# Design review: an antibody Fv against a Planctomycetota response regulator

The starting design was an antibody Fv modelled against a response regulator from Planctomycetota, with all six of its loops touching the target.

Target sequence: MNNILIVDDECQIREVIKFFLEKQGYRIFEASNGFKAIELCKLNEFDAVIADIYMPGMDGIKFIEELLKFSPKTKVIAISGGEQCHFFSSGLPLASAMHRGALYSLKKPINMEELLNIIKEIVVSES

Starting design: VH: QVQLQQPGAELVKPGASVKLSCKASGYSFLFSNMHWVKQRPGHGLEWIGEIDLRSGFTNYNEKIQKKATLTADKSSSTAFMQLSSLTSEDSAVYYCARLNRVRRDYVWGAGTTVTVSS VL: DILLTQSPAILSVSPGERVSFSCRASQSVYLRLHWYQQRTNGSPRLLIKYVNDLMSGIPSRFSGSGSGTDFTLSINSVESEDIANYYCQQTYSSPLTFGSGTKLEIK

In silico complex, binder last:
Amino acid sequence: MNNILIVDDECQIREVIKFFLEKQGYRIFEASNGFKAIELCKLNEFDAVIADIYMPGMDGIKFIEELLKFSPKTKVIAISGGEQCHFFSSGLPLASAMHRGALYSLKKPINMEELLNIIKEIVVSES
Amino acid sequence: QVQLQQPGAELVKPGASVKLSCKASGYSFLFSNMHWVKQRPGHGLEWIGEIDLRSGFTNYNEKIQKKATLTADKSSSTAFMQLSSLTSEDSAVYYCARLNRVRRDYVWGAGTTVTVSS
Amino acid sequence: DILLTQSPAILSVSPGERVSFSCRASQSVYLRLHWYQQRTNGSPRLLIKYVNDLMSGIPSRFSGSGSGTDFTLSINSVESEDIANYYCQQTYSSPLTFGSGTKLEIK
Repeated sequence: MNNILIVDDECQIREVIKFFLEKQGYRIFEASNGFKAIELCKLNEFDAVIADIYMPGMDGIKFIEELLKFSPKTKVIAISGGEQCHFFSSGLPLASAMHRGALYSLKKPINMEELLNIIKEIVVSES
Repeated sequence: QVQLQQPGAELVKPGASVKLSCKASGYSFLFSNMHWVKQRPGHGLEWIGEIDLRSGFTNYNEKIQKKATLTADKSSSTAFMQLSSLTSEDSAVYYCARLNRVRRDYVWGAGTTVTVSS
Repeated sequence: DILLTQSPAILSVSPGERVSFSCRASQSVYLRLHWYQQRTNGSPRLLIKYVNDLMSGIPSRFSGSGSGTDFTLSINSVESEDIANYYCQQTYSSPLTFGSGTKLEIK
């Protein structure tokens, strides 16, 4: 039994991911921002967290950093907008979500088969 | 099972460069970082840096003189560390250690002993 | 850099005694503190990850505790095979750092 949290401010993206993963037998929780996601992570244990890096308010990098302070074993898959993942962007952190502790990153638009394969690898390692 | 193969020893002259290899067997770079650690005789462990084996992203110890360049070759499952401008203070055992981010475990190589001597 | 201070530098005990290794961080590393064993001529071996998560294959006589800045590794009944250097490591902040180590000796 595997609980997955989806953190993304775009409802349509969450709905597509949720529909796809629920068909595979996963239980899906949702948060539209990092603050709500932190609240859910304090009340629940998730086998994986799928988090958008670029969100209004608490951005995904800050969310990952805060999450892993109290739950360092939580497995995070980062979702990134392609060109905005540039390390040398002016005024942005030089480090990626991977440097902050994410397990894997995926570019939008999300390849759902790739996402599923990553989640399956995570679940296999839990047994 | 993941195993890391490192050459046992390298003898080099001062001022030269050396490229140390760390060959992984047993599968996927998907969730792996390769860390490199230096240990001089009679000293503790010093972290040099790491490389994400999938993306190639590197993170180096910024508090020491940079002598190391980390690379990886996905096709051969081999990580490399090139040490440049060697001095006697670079004589040490250099370990590679593979972190699997999902299992949260490290597998350590046996280390390569680098001796810098005229 | 986060400094990890290990004390004492040498622990000398009799077989069967309980021992504790101290590691103090110069600032909070939360739960990202790990313990390694290194026997003479051996590679470091991860014993405990994330303060108290014992690695598979490590005897149950090893345990860890602490949080924030103060951490302890314990062996509740020392055996001769435990002769080694013990290091703590933090992975909260770059650069990753190791403590100076504590050598365990058996009388």

Every structure and binding change here was computed, not measured. Numbering is sequential along each chain and follows no antibody scheme.

Heavy Leu30 and Phe31 lay against a patch around target Tyr104 and Ile118, while CDR-H3 reached target Leu103 and the stretch from Lys73 to Lys75. The light chain covered target Lys69, Pro72 and Lys73, the last forming a salt bridge with light Asp53.

## Heavy Phe31Val

Heavy Phe31, in CDR-H1, rested against target Leu103, Tyr104, Ile118 and Glu121. With valine there, predicted binding went down, and the starting design remained the baseline. The variant could not be placed reliably, but valine was probably too short to span that largely nonpolar patch.

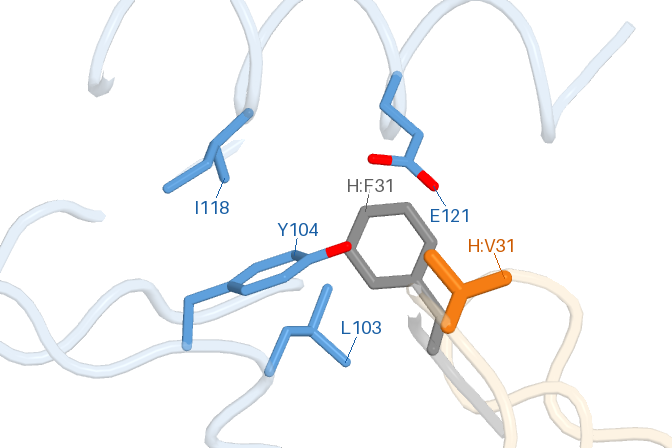
Heavy Phe31Val, with the old side chain gray, the new one orange, and target Leu103, Tyr104, Ile118 and Glu121 blue. Each close-up shows one of several predicted models, with close polar atoms joined by dashes; some don't hold up in repeat predictions, and the text doesn't count them.

## Heavy Arg54Asp

Heavy Arg54, in CDR-H2, touched target Tyr104 and hydrogen-bonded to Ser105. Reversing its charge was a predicted improvement, and this variant became the baseline. Asp54 made no steady contact, although heavy Arg101 now reached target Met98. The local contacts did not explain the gain.

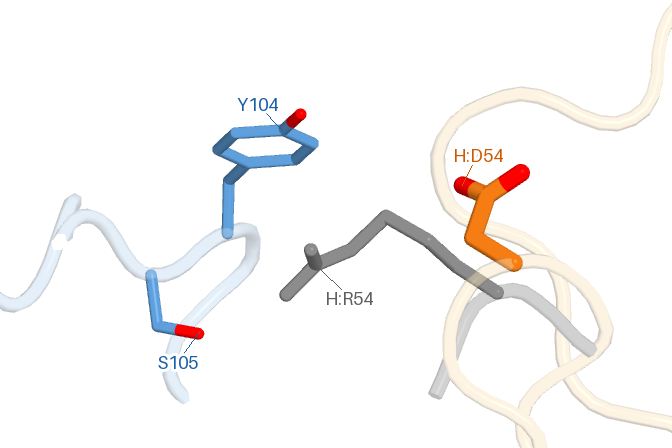
Heavy Arg54Asp beside target Tyr104 and Ser105.

## Heavy Arg101Lys and light Tyr30Ile

Heavy Arg101, in CDR-H3, lay against target Met98 and Leu103 and hydrogen-bonded to the latter's backbone. Light Tyr30, in CDR-L1, touched target Lys69. The variant's predicted affinity came out far behind the baseline, and both mutations were dropped. No dependable pose emerged. Lysine keeps arginine's charge but lacks its broad hydrogen-bonding group, which may have mattered, as may the lost tyrosine ring.

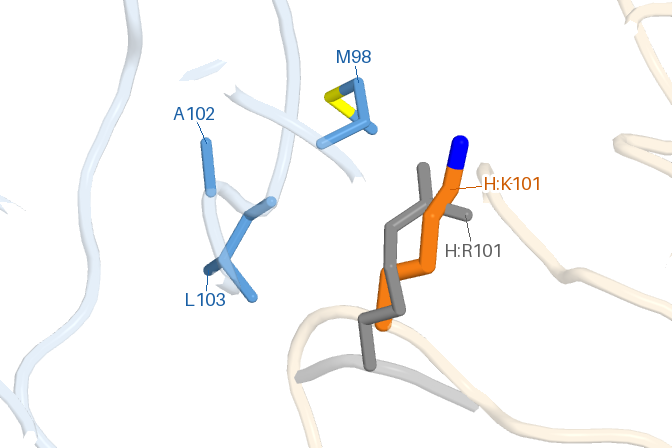
Heavy Arg101Lys, overlaid on the baseline pose, with target Met98, Ala102 and Leu103.

## Heavy Leu30Arg and Asp52His

Heavy Leu30, in CDR-H1, contacted target Tyr104 and Ile118, while heavy Asp52, in CDR-H2, only grazed target Met98. Together the mutations greatly tightened modelled binding and were carried forward. Arg30 formed a salt bridge with target Glu121, His52 settled against target Met98, and light Arg32 gained contact with target Pro72. Both the charge pairing and a less polar neighbour for methionine plausibly helped.

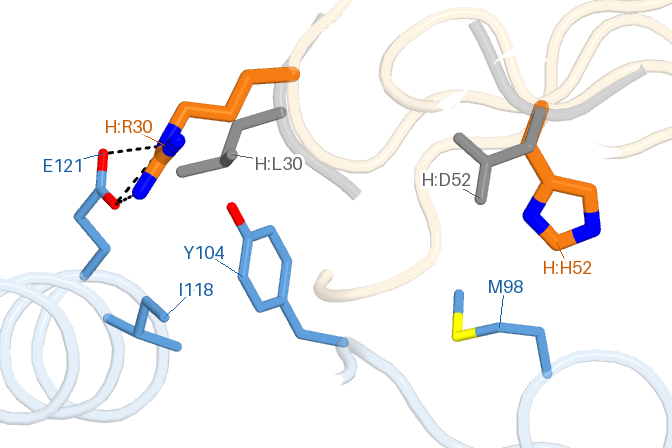
Heavy Leu30Arg and Asp52His with target Met98, Tyr104, Ile118 and Glu121.

## Heavy Asp54Arg and Phe57Asp, light Arg32Tyr

In CDR-H2, heavy Asp54 brushed target Tyr104, and heavy Phe57 covered target Ala95 and Met98. Light Arg32, in CDR-L1, touched target Pro72. The set was a large downgrade to predicted binding, so the baseline stood. The pose was uncertain, but a carboxylate facing nonpolar helix residues was a likely liability.

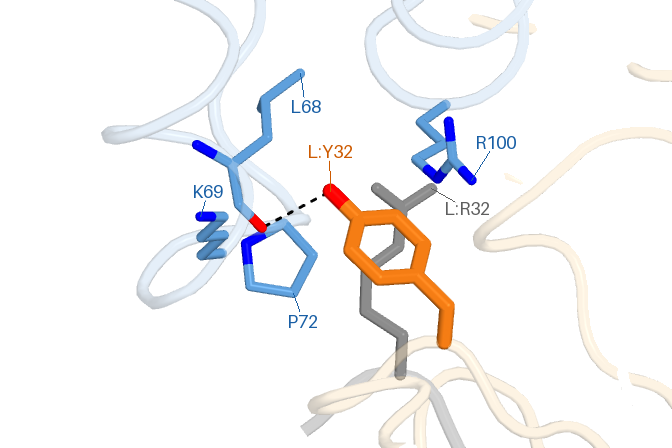
Light Arg32Tyr with target Leu68, Lys69, Pro72 and Arg100.

## Heavy His52Asp and Arg101Leu, light Tyr30Gly

Heavy His52 and Arg101 shared target Met98, with the arginine also holding target Leu103, and light Tyr30 met target Lys69. When all three were replaced, the modelled complex was far weaker, and the variant was set aside. It had no reliable pose. Leucine's side chain cannot hydrogen-bond and the other mutations each removed a ring, so any of them could have contributed.

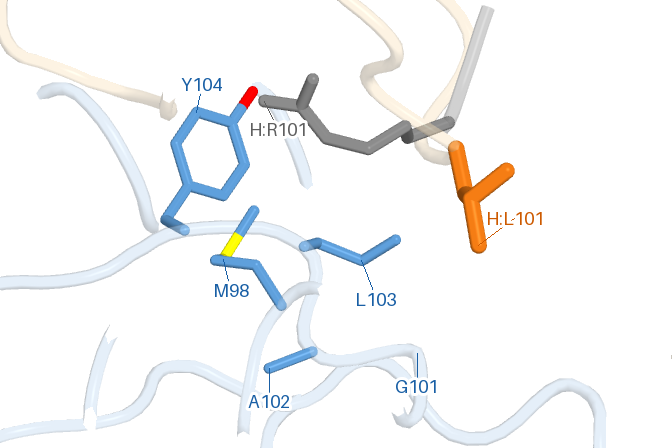
Heavy Arg101Leu with target Met98, Gly101, Ala102, Leu103 and Tyr104.

## Heavy Asn33Ser, Leu99Glu and Arg104Leu

Heavy Asn33 (CDR-H1) and Leu99 (CDR-H3) had no steady target contact. Heavy Arg104 (CDR-H3) leaned on target Lys73 and hydrogen-bonded to the backbone of Pro72 and Thr74. Predicted binding went up, and all three mutations entered the baseline.

Leu104 kept only the Lys73 contact, and Ser33 and Glu99 still lacked target partners. Elsewhere, heavy Phe31 gained target Leu103, heavy Asp54 hydrogen-bonded to target Tyr104, and heavy Arg101 bonded to the backbone of target Ala102. Removing a positive charge beside the target's lysines may have helped, though no mutation was isolated.

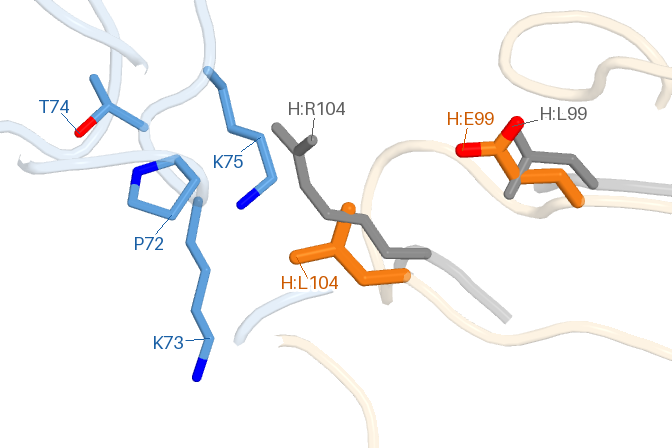
Heavy Arg104Leu and Leu99Glu with target Pro72, Lys73, Thr74 and Lys75.

## Heavy Phe57Lys and Leu104Asp, light Leu31Trp

Heavy Phe57 spanned target Leu94, Ala95 and Met98, heavy Leu104 touched target Lys73, and light Leu31, in CDR-L1, sat on target Pro72. The predicted result was a severe impairment, and nothing was kept. Placement was unreliable. A charge on the nonpolar helix face or crowding by tryptophan could each have been responsible.

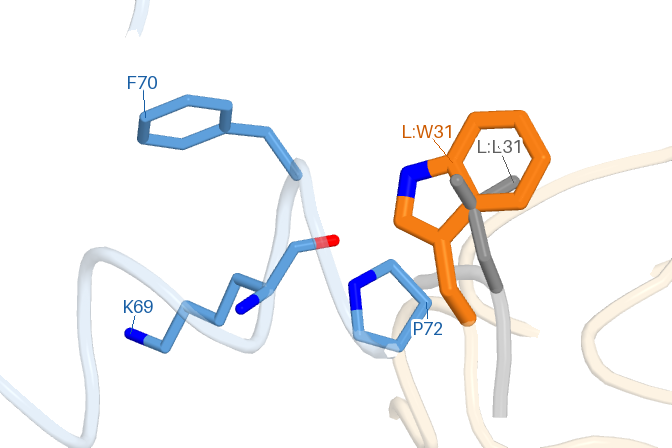
Light Leu31Trp with target Lys69, Phe70 and Pro72.

## Heavy Phe57Leu and light Tyr30Glu

This variant replaced two rings: heavy Phe57, on target Leu94, Ala95 and Met98, and light Tyr30, on target Lys69. Its computed affinity fell far behind, leaving the baseline unchanged. Leu57 reached only Ala95, and Glu30 found no stable partner. Light Arg32 and Asp53 also lost their packing against target Pro72 and Lys73, respectively. Broad aromatic contact seemed to matter at one or both sites.

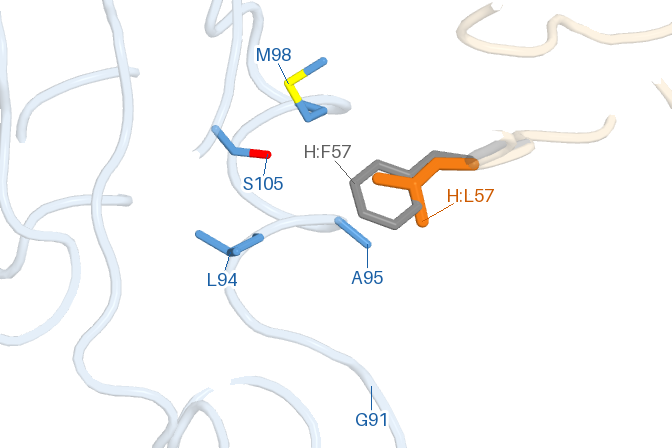
Heavy Phe57Leu with target Gly91, Leu94, Ala95, Met98 and Ser105.

## Heavy Phe31His and light Tyr50Asp

Heavy Phe31 nestled among target Leu103, Tyr104, Ile118, Glu121 and Ile122. Light Tyr50, in CDR-L2, covered target Pro72 and Lys73. The mutations sharply loosened predicted binding and were discarded. No trustworthy pose was obtained. Histidine may have been too polar for its patch, and aspartate too small to replace a ring.

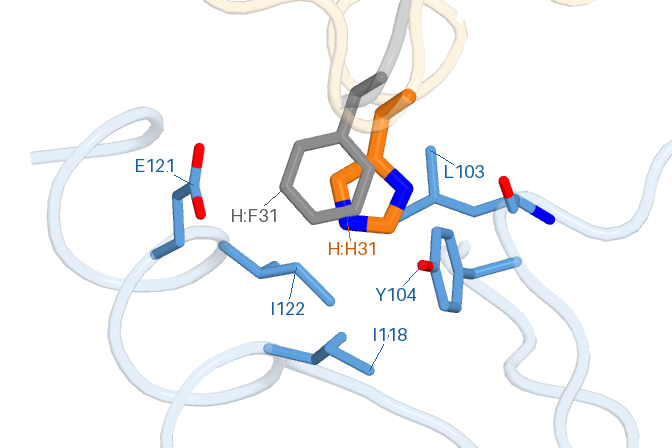
Heavy Phe31His, overlaid on the baseline pose, with target Leu103, Tyr104, Ile118, Glu121 and Ile122.

## Heavy Arg101Thr and light Tyr30Glu

Heavy Arg101 bonded to the backbone of target Ala102 and rested on Leu103, while light Tyr30 lay along target Lys69. This pair was a major downgrade to expected binding, and the baseline held. The binding mode was unresolved. Threonine probably lacked the reach, but every Arg101 replacement came with a light Tyr30 mutation, so their effects could not be separated.

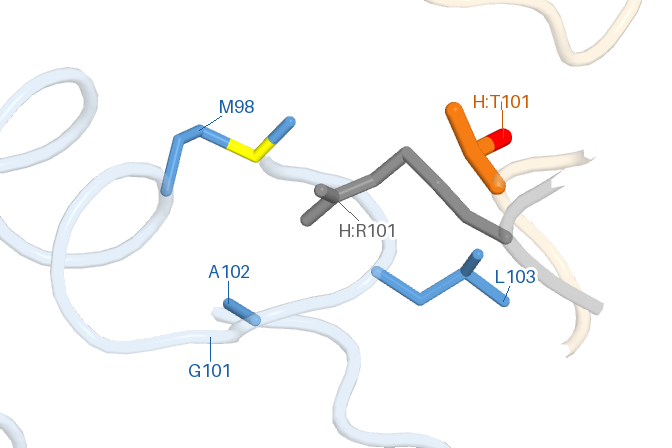
Heavy Arg101Thr, overlaid on the baseline pose, with target Met98, Gly101, Ala102 and Leu103.

## Heavy Arg30Lys and Phe57His

Heavy Arg30 touched target Tyr104 and Ile118 and paired with Glu121, and heavy Phe57 covered target Leu94, Ala95 and Met98. With lysine and histidine introduced, the predicted complex was weaker, and neither was retained. Lys30 touched Glu121 without a salt bridge, and His57 kept only Ala95. The hydrogen bonds from heavy Asp54 and Arg101 to target Tyr104 and Ala102 also disappeared. Preserving a charge and a ring was apparently not enough.

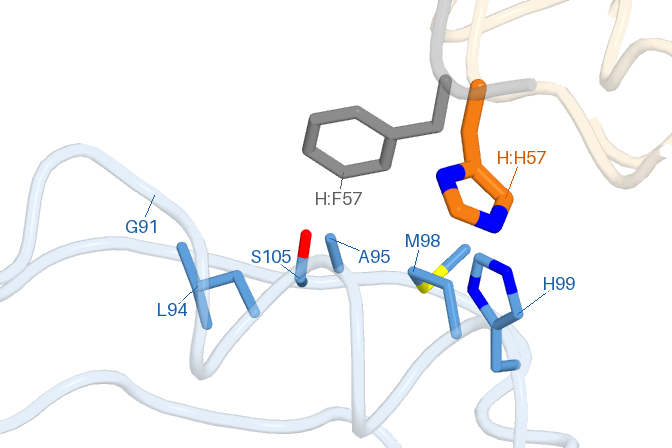
Heavy Phe57His with target Leu94, Ala95, Met98 and His99.

## Heavy Leu104Asp and light Arg32Leu

Heavy Leu104 contacted target Lys73, and light Arg32 contacted target Pro72. Predicted binding rose, making this variant the baseline. Leu32 stayed on Pro72, Asp104 had no steady contact, and heavy Val102 lost a backbone hydrogen bond to target Lys75 and its contact with Ser125.

These contacts did not explain the gain, though a less positive binder may have suited the lysine-rich surface. The result also suggested that Asp104 alone had not caused the earlier loss alongside heavy Phe57Lys and light Leu31Trp.

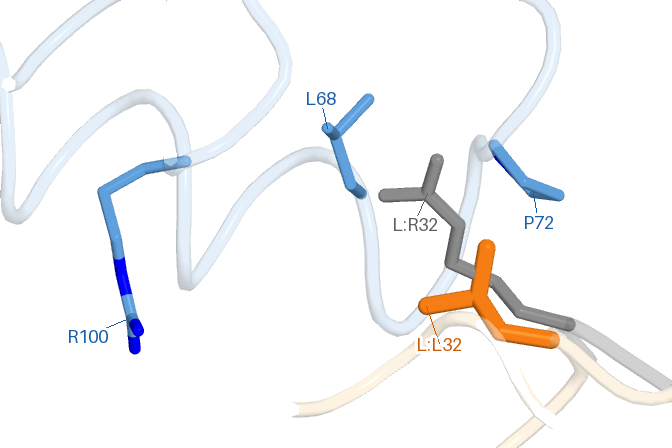
Light Arg32Leu with target Leu68, Pro72 and Arg100.

## Heavy Arg30Leu, Asp54Arg and Glu99Leu

These mutations restored three starting residues. Heavy Arg30 had bridged to target Glu121, heavy Asp54 had hydrogen-bonded to target Tyr104, and heavy Glu99 had no steady contact. The prediction was a large impairment, and the baseline was kept. The variant could not be placed with confidence, but giving up those two polar interactions was a plausible cause.

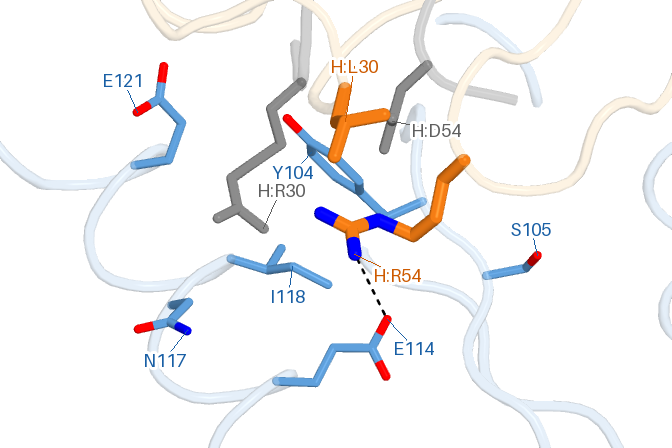
Heavy Asp54Arg and Arg30Leu with target Tyr104, Ser105, Glu114, Asn117, Ile118 and Glu121.

## The final design and what the target favored

The best design carried heavy Leu30Arg, Asn33Ser, Asp52His, Arg54Asp, Leu99Glu and Arg104Asp, with light Arg32Leu. It was predicted to bind far better than the start, through a confidently modelled interface.

Final design: VH: QVQLQQPGAELVKPGASVKLSCKASGYSFRFSSMHWVKQRPGHGLEWIGEIHLDSGFTNYNEKIQKKATLTADKSSSTAFMQLSSLTSEDSAVYYCARENRVRDDYVWGAGTTVTVSS VL: DILLTQSPAILSVSPGERVSFSCRASQSVYLLLHWYQQRTNGSPRLLIKYVNDLMSGIPSRFSGSGSGTDFTLSINSVESEDIANYYCQQTYSSPLTFGSGTKLEIK

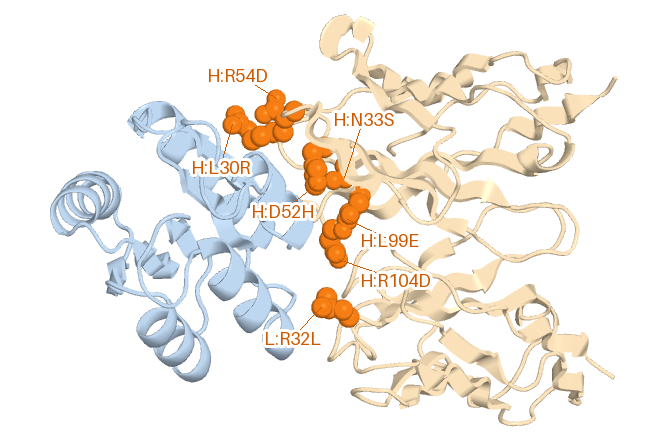
The final complex, with the target pale blue, the binder pale orange, and side chains that differ from the start as orange spheres.

The predictions favored phenylalanine on two nonpolar patches: heavy Phe31 on target Leu103, Tyr104 and Ile118, and heavy Phe57 on target Leu94, Ala95 and Met98. Around them, they favored heavy Arg30 paired with target Glu121, heavy His52 on target Met98, and heavy Asp54 bonded to target Tyr104. Heavy Arg101 supplied a long donor for the target backbone, ending at Thr74 and Gly101.

Along target Lys69 to Lys75, the preferred arrangement kept light Tyr30, Tyr50 and the Asp53 salt bridge, with leucines at light 31 and 32 and no positive charge at heavy 104.

The predictions argued against smaller or polar replacements for either phenylalanine, arginine at heavy 54, and trading the light-chain tyrosines for acids, even beside lysines. Only heavy Phe31Val and Arg54Asp were tested alone, so the other preferences remained inferences from combined mutations and modelled contacts.